Mutating an antibody Fv against FliK

The target was the flagellar hook-length control protein FliK from Flavobacteriales, possibly a single domain of it.

Target sequence (residues cited without a prefix): MPVVPSVGFQIRTLPVGYKRVNFNNRSYYAHNGIYFVKVNNYYEVITPEIGTVVYELPEDVEKVTIDGARYYEFNNVLYEKIQVDGTRAYEVIGFVEN

Starting Fv (heavy chain H: and light chain L:, each numbered sequentially): VH: QVQLTESGPGLVAPSQSLSITCTVSGFLTRIKFDHWVRQPPGKGLEWLVVIHNSGRAYYNSALKSRLSISKDNSKSQVFLKMNSLQTDDTAMYYCARGLMLQYWGQGTTLTVSS VL: DIELTQSPATLSVTPGDSVSLSCRASQSVDDDLHWYQQKSHESPRLLIKYADDPASGIPSRFSGSGSGTDFTLSINSVETEDFGMYFCQQSESRPRTFGGGTKLEIK

Computed backbone of the complex, before any changes:
Amino acid sequence: MPVVPSVGFQIRTLPVGYKRVNFNNRSYYAHNGIYFVKVNNYYEVITPEIGTVVYELPEDVEKVTIDGARYYEFNNVLYEKIQVDGTRAYEVIGFVEN
Amino acid sequence: QVQLTESGPGLVAPSQSLSITCTVSGFLTRIKFDHWVRQPPGKGLEWLVVIHNSGRAYYNSALKSRLSISKDNSKSQVFLKMNSLQTDDTAMYYCARGLMLQYWGQGTTLTVSS
Amino acid sequence: DIELTQSPATLSVTPGDSVSLSCRASQSVDDDLHWYQQKSHESPRLLIKYADDPASGIPSRFSGSGSGTDFTLSINSVETEDFGMYFCQQSESRPRTFGGGTKLEIK
Repeated sequence: MPVVPSVGFQIRTLPVGYKRVNFNNRSYYAHNGIYFVKVNNYYEVITPEIGTVVYELPEDVEKVTIDGARYYEFNNVLYEKIQVDGTRAYEVIGFVEN
Repeated sequence: QVQLTESGPGLVAPSQSLSITCTVSGFLTRIKFDHWVRQPPGKGLEWLVVIHNSGRAYYNSALKSRLSISKDNSKSQVFLKMNSLQTDDTAMYYCARGLMLQYWGQGTTLTVSS
Repeated sequence: DIELTQSPATLSVTPGDSVSLSCRASQSVDDDLHWYQQKSHESPRLLIKYADDPASGIPSRFSGSGSGTDFTLSINSVETEDFGMYFCQQSESRPRTFGGGTKLEIK
């Protein structure tokens, strides 16, 4: 599997250490900033929905500043640092162009 | 330069609803957060609600049963509705844009009185 | 909701004095604590973001410090245009909340 696979790339087995991510009564799978949905017997790389919350970011995350505000960026996804019930979390709030 | 302009009814009777509009112009980023903040006369700031350009909104906990926010991206407008107004809802109402409320309108006064 | 307590409620100072304004959070807000200035009859403006990072165009006499629950806004050598209200706000936990404000007034 490529380190940063393209959207639509399919695998049969999720990477070791994946996390389940729930949003809008749907389940995704996340590993190291890459998101998957189950499609039949495969898992397909997808773009996460705005509002998706994860509790860790990849090591390669970059801090970026847009109009004076701080965001975290990995693989075209922009995150806001937030707190959920006293726990550090990150919410998808946008994408770098494309 | 970003400019925000609030417009609203000015005077409203108790138990009625508030509807106010924020019109935003100027150069803007693609990630847009629009907030409403109110300030009763002689008092501090109370954050009410934010809407993200995706349509997701987050509300002040104490007021969320009475508040709704919506937007029209094609007109660059943000709308606040507040139901069941009482005299203690009298305040200056500001809209603000940005994750850090970087840009503020001049505000519009709402008076709730019989 | 996270409560922000600002103190003192009022500071009376002479231009040229240096002052510190306090904001205490009811639980940790990490560095997601921001300061706003509101002069009489004006809208608020952003002064300091993320505890210690001045916003664009803010004079160097304004600085911020702190993390977690205790935060300070400092003004070195207060100028006459600095009088007004100062509010802290946290963005760490939803909903966002403001402190009650500190009034900086001429002695």

All structures and outcomes here were computed from predicted interfaces, and none was measured.

Step 1 paired H:I31→R with H:R56→N, which greatly impaired predicted binding. In the starting design, I31 of CDR-H1 had rested against the target's Y71, L78 and I93, and R56 of CDR-H2 against F23, I50 and G51. The variant could not be placed reliably. A charge among hydrophobic residues and a shorter, polar side chain at H:56 were both plausible causes.

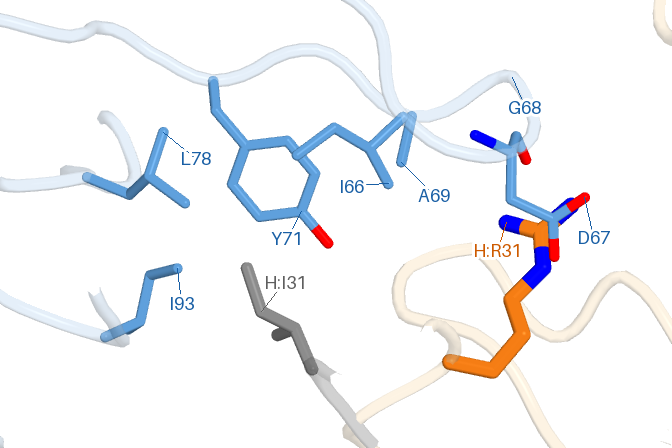
H:I31→R overlaid on the earlier pose near Y71, L78 and I93, with the old side chain gray, the new one orange and target residues blue. Only one of the repeated predictions is pictured each time, with dashes for its possible hydrogen bonds; some don't hold up in repeat predictions, and the text doesn't count them.

In step 2, for L:K49→R with L:S91→E, the computed verdict was strongly unfavorable. The framework lysine had touched G68 and hydrogen-bonded to its backbone, while L:S91 in CDR-L3 had no stable contact. No trustworthy pose emerged, so crowding by the arginine or a poorly accommodated glutamate remained guesses.

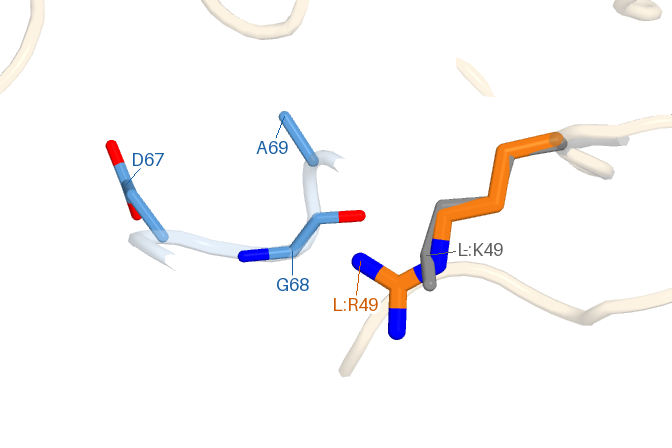
L:K49→R overlaid on the earlier pose beside D67, G68 and A69.

The step 3 variant, H:F33→I, L:S28→A and L:R94→K, showed sharply reduced predicted binding. H:F33 had packed against I93, whereas isoleucine only grazed Y71 and E80. L:R94 had formed salt bridges with E80 and E91, which lysine failed to reproduce despite its charge. L:A28 gave up a marginal contact with Q83. Although some hydrogen bonds appeared elsewhere, H:H52 lost its contact with I50 and its bond to the I93 backbone, suggesting a wider disturbance of the heavy-chain contacts.

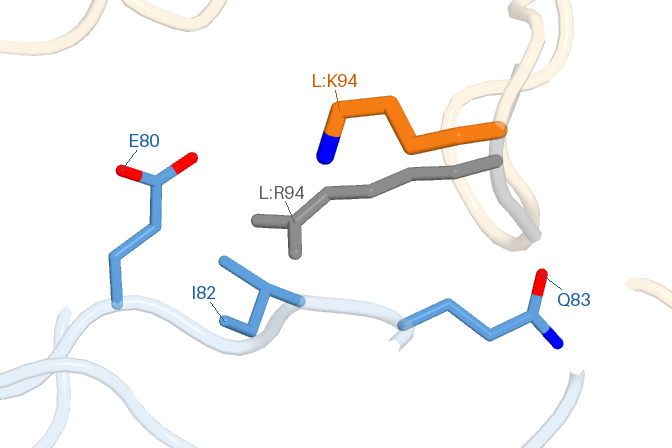
L:R94→K near E80, I82 and Q83, with the old binder overlaid on the new pose.

In the model, step 4's H:F33→V, H:R56→N and L:S93→D left the Fv far worse at binding. The original residues had lain against I93, the F23/I50/G51 patch and Q83, respectively. With no dependable pose, I could only infer that the smaller heavy-chain residues covered too little hydrophobic surface.

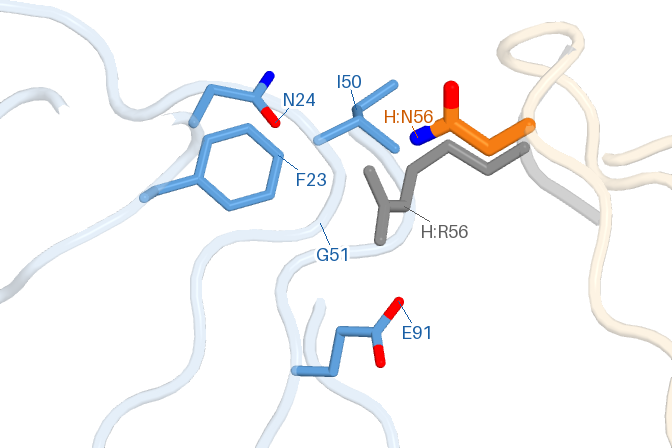
H:R56→N overlaid on the earlier pose near F23, I50 and G51.

Step 5 combined H:Q102→D, H:Y103→F and L:D30→S, and it severely weakened predicted binding. In CDR-H3, Q102 had hydrogen-bonded to the backbone of the target's D67, and Y103 had also bonded to that residue. L:D30 in CDR-L1 had paired with K81 and R88. The pose was uncertain, but the mutations put an acid near an acid, deleted a hydroxyl and removed a complementary charge, any of which might have hurt.

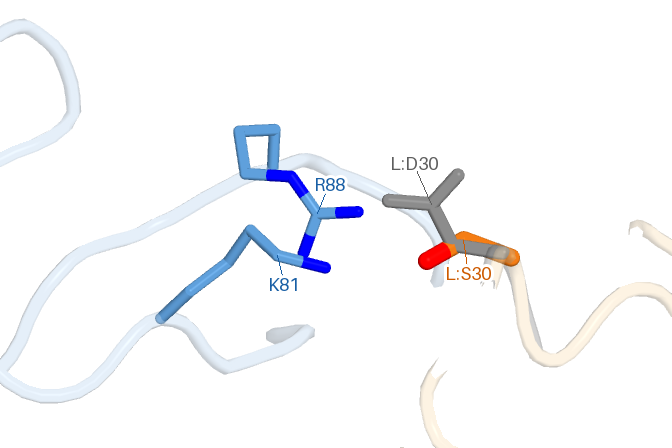
L:D30→S overlaid on the earlier pose beside K81 and R88.

For step 6, H:R56→D with L:Y50→W, the modelled verdict was heavily unfavorable. L:Y50 in CDR-L2 had lain across A69 and R70 and hydrogen-bonded to the R70 backbone. No reliable complex was obtained. Tryptophan may have been too bulky there, and aspartate seemed a poor partner for the nonpolar patch facing H:56. The starting design remained the incumbent.

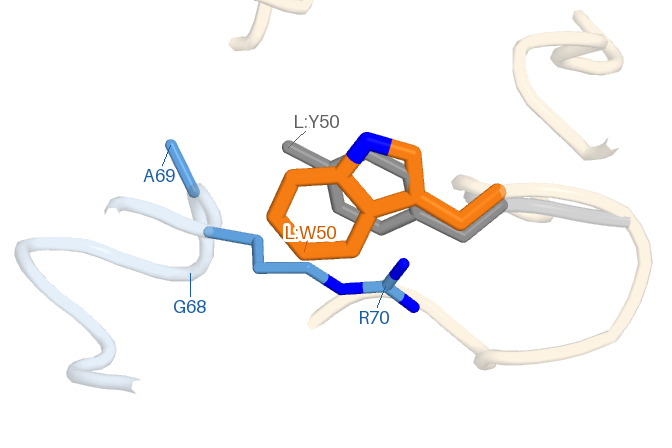
L:Y50→W overlaid on the earlier pose near G68, A69 and R70.

The step 7 variant, H:R56→F with H:Y58→H, showed improved predicted binding. Phenylalanine kept the arginine's packing against F23, I50 and G51 and also reached E91, while histidine preserved the tyrosine's hydrogen bond to E91. Elsewhere, L:D53 gained a salt bridge with R70, and H:I31 lost contact with I93. The arginine had probably served mainly as packing surface, which an uncharged ring could supply more comfortably. Both mutations entered the incumbent.

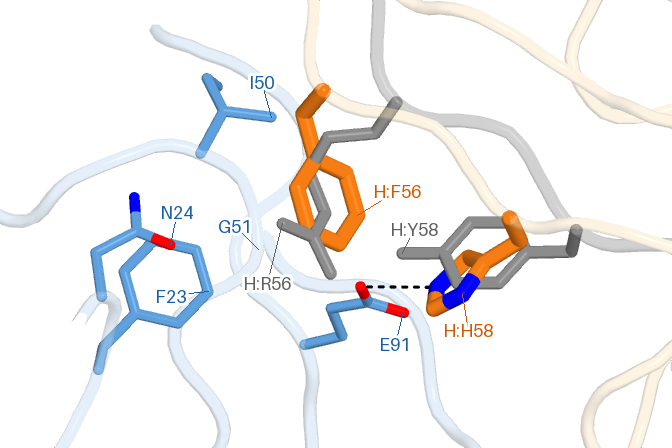
H:R56→F and H:Y58→H with F23, I50, G51 and E91.

In step 8, H:F56→Q with H:Y103→H appeared in the model to leave the Fv a poorer binder. Glutamine touched only F23, giving up I50, G51 and E91. H:H103 still hydrogen-bonded to D67 but no longer packed against it, and the L:D53 bridge to R70 disappeared. Both replacements covered less of the target, a likely source of the decline.

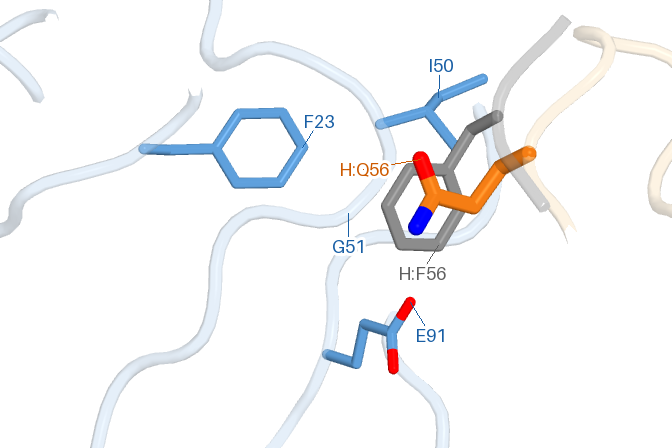
H:F56→Q with F23, I50, G51 and E91.

Step 9 introduced H:L99→F, L:S28→L and L:Y50→W, which badly impaired predicted binding. H:L99 in CDR-H3 had sat against A69, Y71 and E80, and L:S28 had bonded to Q83 through its backbone. Every replacement was larger, and the variant had no credible pose. Tryptophan at L:50 came under suspicion again, though it had not been tested alone.

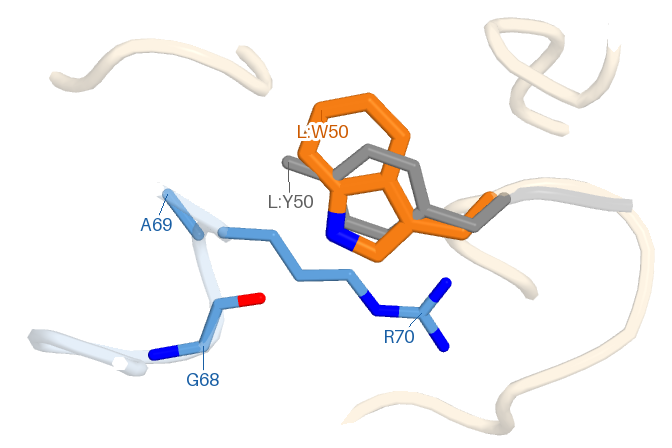
L:Y50→W overlaid on the incumbent's pose beside G68, A69 and R70.

For L:D32→Q, L:Y50→Q and L:D53→Y in step 10, the computed verdict was unfavorable. L:Q32 traded a salt bridge with K81 for a backbone hydrogen bond, and L:Y53 exchanged the bridge with R70 for packing on G68. L:Q50 hydrogen-bonded to R70 but left A69. L:D52 picked up R70, while H:H58 and H:Q102 lost their bonds to E91 and D67. The new polar contacts apparently did not repay these losses.

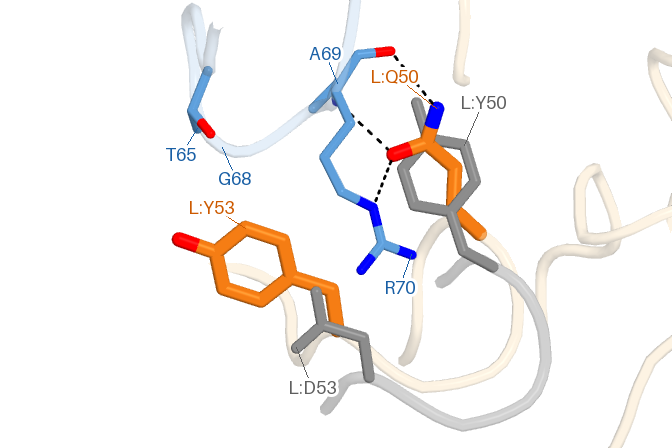
L:Y50→Q and L:D53→Y with G68, A69 and R70.

The step 11 variant, H:T29→L, H:L99→N and L:E92→I, showed stronger predicted binding. H:L29 packed against D67, where the incumbent's threonine had no steady contact, and the backbones of H:R30 and H:I31 now bonded to D67 as H:Y103 let go. H:N99 replaced purely nonpolar contacts with hydrogen bonds to Y71 and E80 while still packing on Y71. L:I92 surrendered salt bridges with K81 and R88, but kept the backbone bond and packing with Q83 and added I82. Each new side chain plausibly suited its neighbors, though their contributions could not be separated. All three were carried forward.

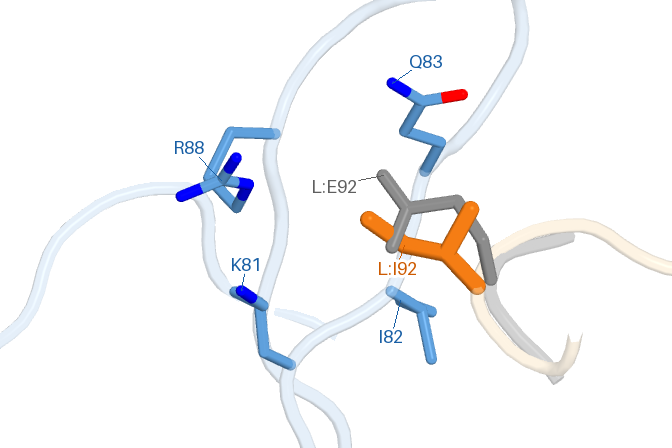
L:E92→I with K81, I82, Q83 and R88.

In the model, step 12's H:R30→F and H:M100→T left the Fv worse at binding. Phenylalanine kept the arginine's packing on I66 and backbone bond to D67. The shorter threonine lost the methionine's contact with A69, and H:N99 lost its hydrogen bond to Y71. The visible damage therefore lay mainly in CDR-H3.

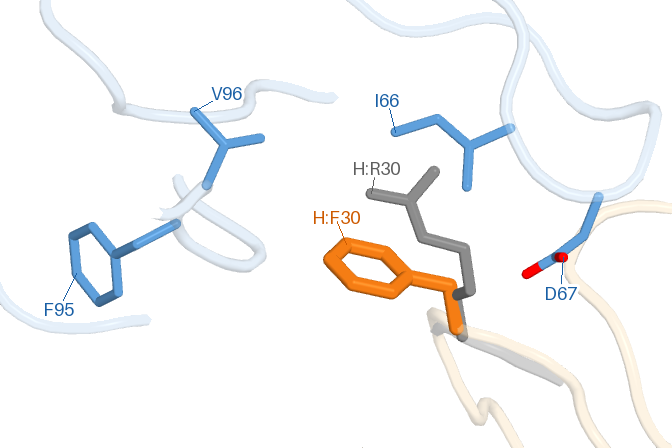
H:R30→F with I66, D67, F95 and V96.

Step 13 brought H:G55→D, H:F56→I and L:D32→Y, which hardly moved predicted binding. H:55 made no stable contact either way. H:I56 only brushed I50 and E91, where phenylalanine had covered F23, I50 and G51, and L:Y32 packed against K81 in place of a salt bridge. H:F33 and H:H52 lost contacts with I93, but new packing by H:S54, H:N99 and L:I92 may have compensated. The incumbent stayed.

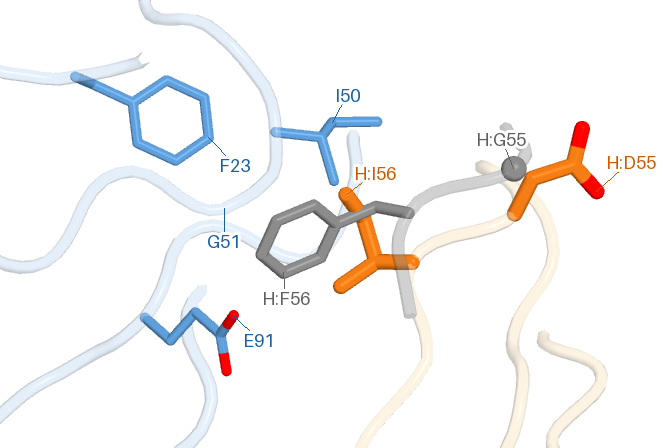
H:F56→I and H:G55→D with F23, I50, G51 and E91.

In step 14, for H:R30→Y with L:D53→G, the modelled verdict was unfavorable. Tyrosine retained the contacts with I66 and D67 and added a hydrogen bond to the F95 backbone. Glycine abolished the L:D53 salt bridge with R70. That was the evident loss, although removing the arginine's charge could also have mattered.

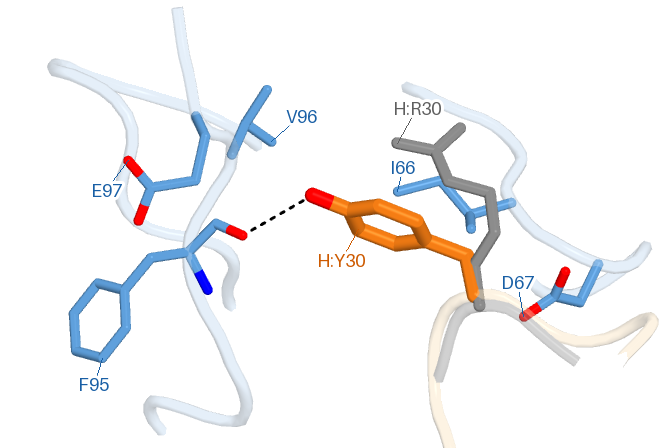
H:R30→Y with I66, D67, F95, V96 and E97.

The step 15 variant, H:F33→L with H:H52→Y, showed improved predicted binding. Leucine preserved the packing on I93 that isoleucine had missed in step 3, perhaps because it branches farther from the backbone. In CDR-H2, tyrosine kept the histidine's packing against I50 and I93 and traded a bond to the I93 backbone for packing and a hydrogen bond with E91. H:S54 took up I50 as H:F56 left it, and L:R96 lost a bridge to E80. The smaller leucine may have made room for the larger tyrosine. Both joined the incumbent.

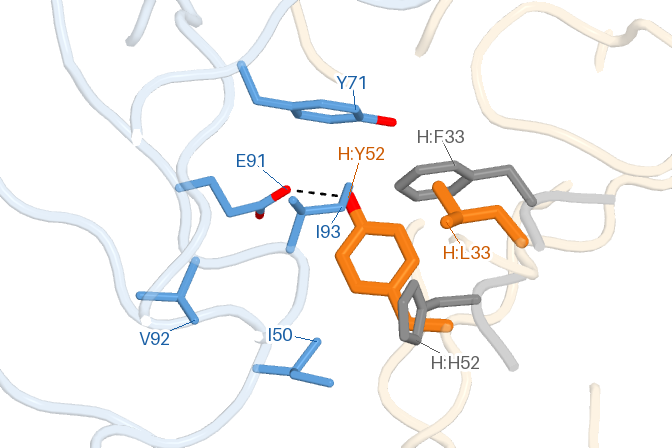
H:H52→Y and H:F33→L with I50, Y71, E91 and I93.

In step 16, H:R30→S with H:F56→I appeared in the model to weaken binding. Serine kept the backbone bond to D67 but lost the arginine's packing on I66 and its bond to the V96 backbone. Isoleucine held F23 but not G51, and L:R96 replaced L:R94 as the partner of E80. Shorter reach at both mutated positions was a reasonable explanation.

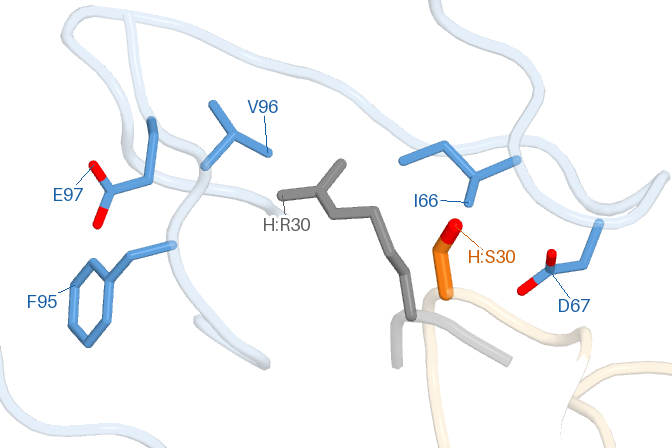
H:R30→S with I66, D67, F95, V96 and E97.

Step 17 combined L:S28→Y, L:D30→E and L:R94→H, and it left predicted binding essentially unchanged. L:Y28 made a backbone bond to Q83, which serine had only grazed. L:E30 kept the bridges to K81 and R88 and added packing on K81. L:H94 lost the bridges to E80 and E91, so the CDR-L1 gains may have offset a loss in CDR-L3. The incumbent was retained.

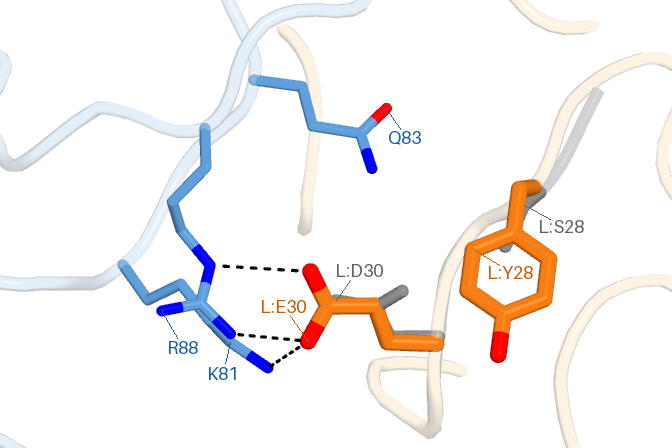
L:D30→E and L:S28→Y with K81, Q83 and R88.

The best design was the step 15 variant, carrying H:T29→L, H:F33→L, H:H52→Y, H:R56→F, H:Y58→H, H:L99→N and L:E92→I. Its interface was modelled with confidence, and its predicted binding was far better than the start's.

Final Fv: VH: QVQLTESGPGLVAPSQSLSITCTVSGFLLRIKLDHWVRQPPGKGLEWLVVIYNSGFAHYNSALKSRLSISKDNSKSQVFLKMNSLQTDDTAMYYCARGNMLQYWGQGTTLTVSS VL: DIELTQSPATLSVTPGDSVSLSCRASQSVDDDLHWYQQKSHESPRLLIKYADDPASGIPSRFSGSGSGTDFTLSINSVETEDFGMYFCQQSISRPRTFGGGTKLEIK

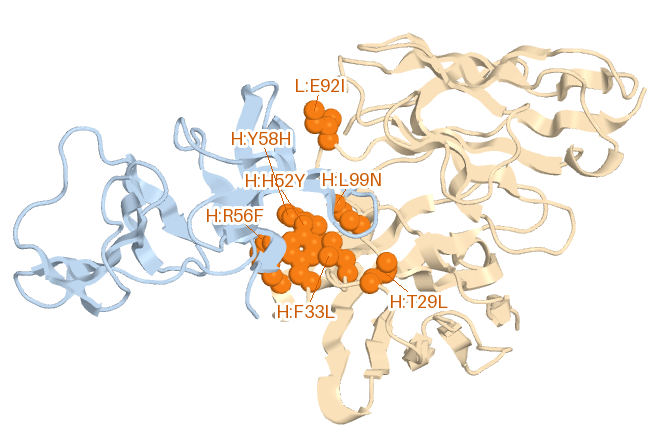
The final complex, with the target pale blue, the Fv pale orange and side chains that differ from the start as orange spheres.

Because mutations always came in groups, the preferences were inferences. On the heavy chain, the predictions favored nonpolar cover for the target's F23, I50, G51, Y71 and I93, supplied by isoleucine at H:31, leucine at H:33, tyrosine at H:52 and phenylalanine at H:56. They favored hydrogen-bonding side chains beside that cover, with H:Y52 and H:H58 meeting E91, and H:N99 meeting Y71 and E80. Around I66, D67 and A69, they favored leucine at H:29, arginine at H:30, methionine at H:100 and glutamine at H:102.

On the light chain, the predictions favored acids at L:30, L:31, L:32 and L:53 facing R70, K81 and R88, with L:K49 and L:Y50 along G68 to R70, isoleucine at L:92 against I82 and Q83, and arginine at L:94 facing E80 and E91. Some salt bridges were negotiable, since those of L:32, L:92 and L:94 could be lost without a net predicted penalty when other contacts appeared.

The predictions argued against polar Asn, Asp or Gln at H:56, beta-branched residues at H:33, arginine at H:31, tryptophan at L:50, and replacing H:R30 or L:D53. Every variant carrying one of these was predicted to bind worse than its incumbent.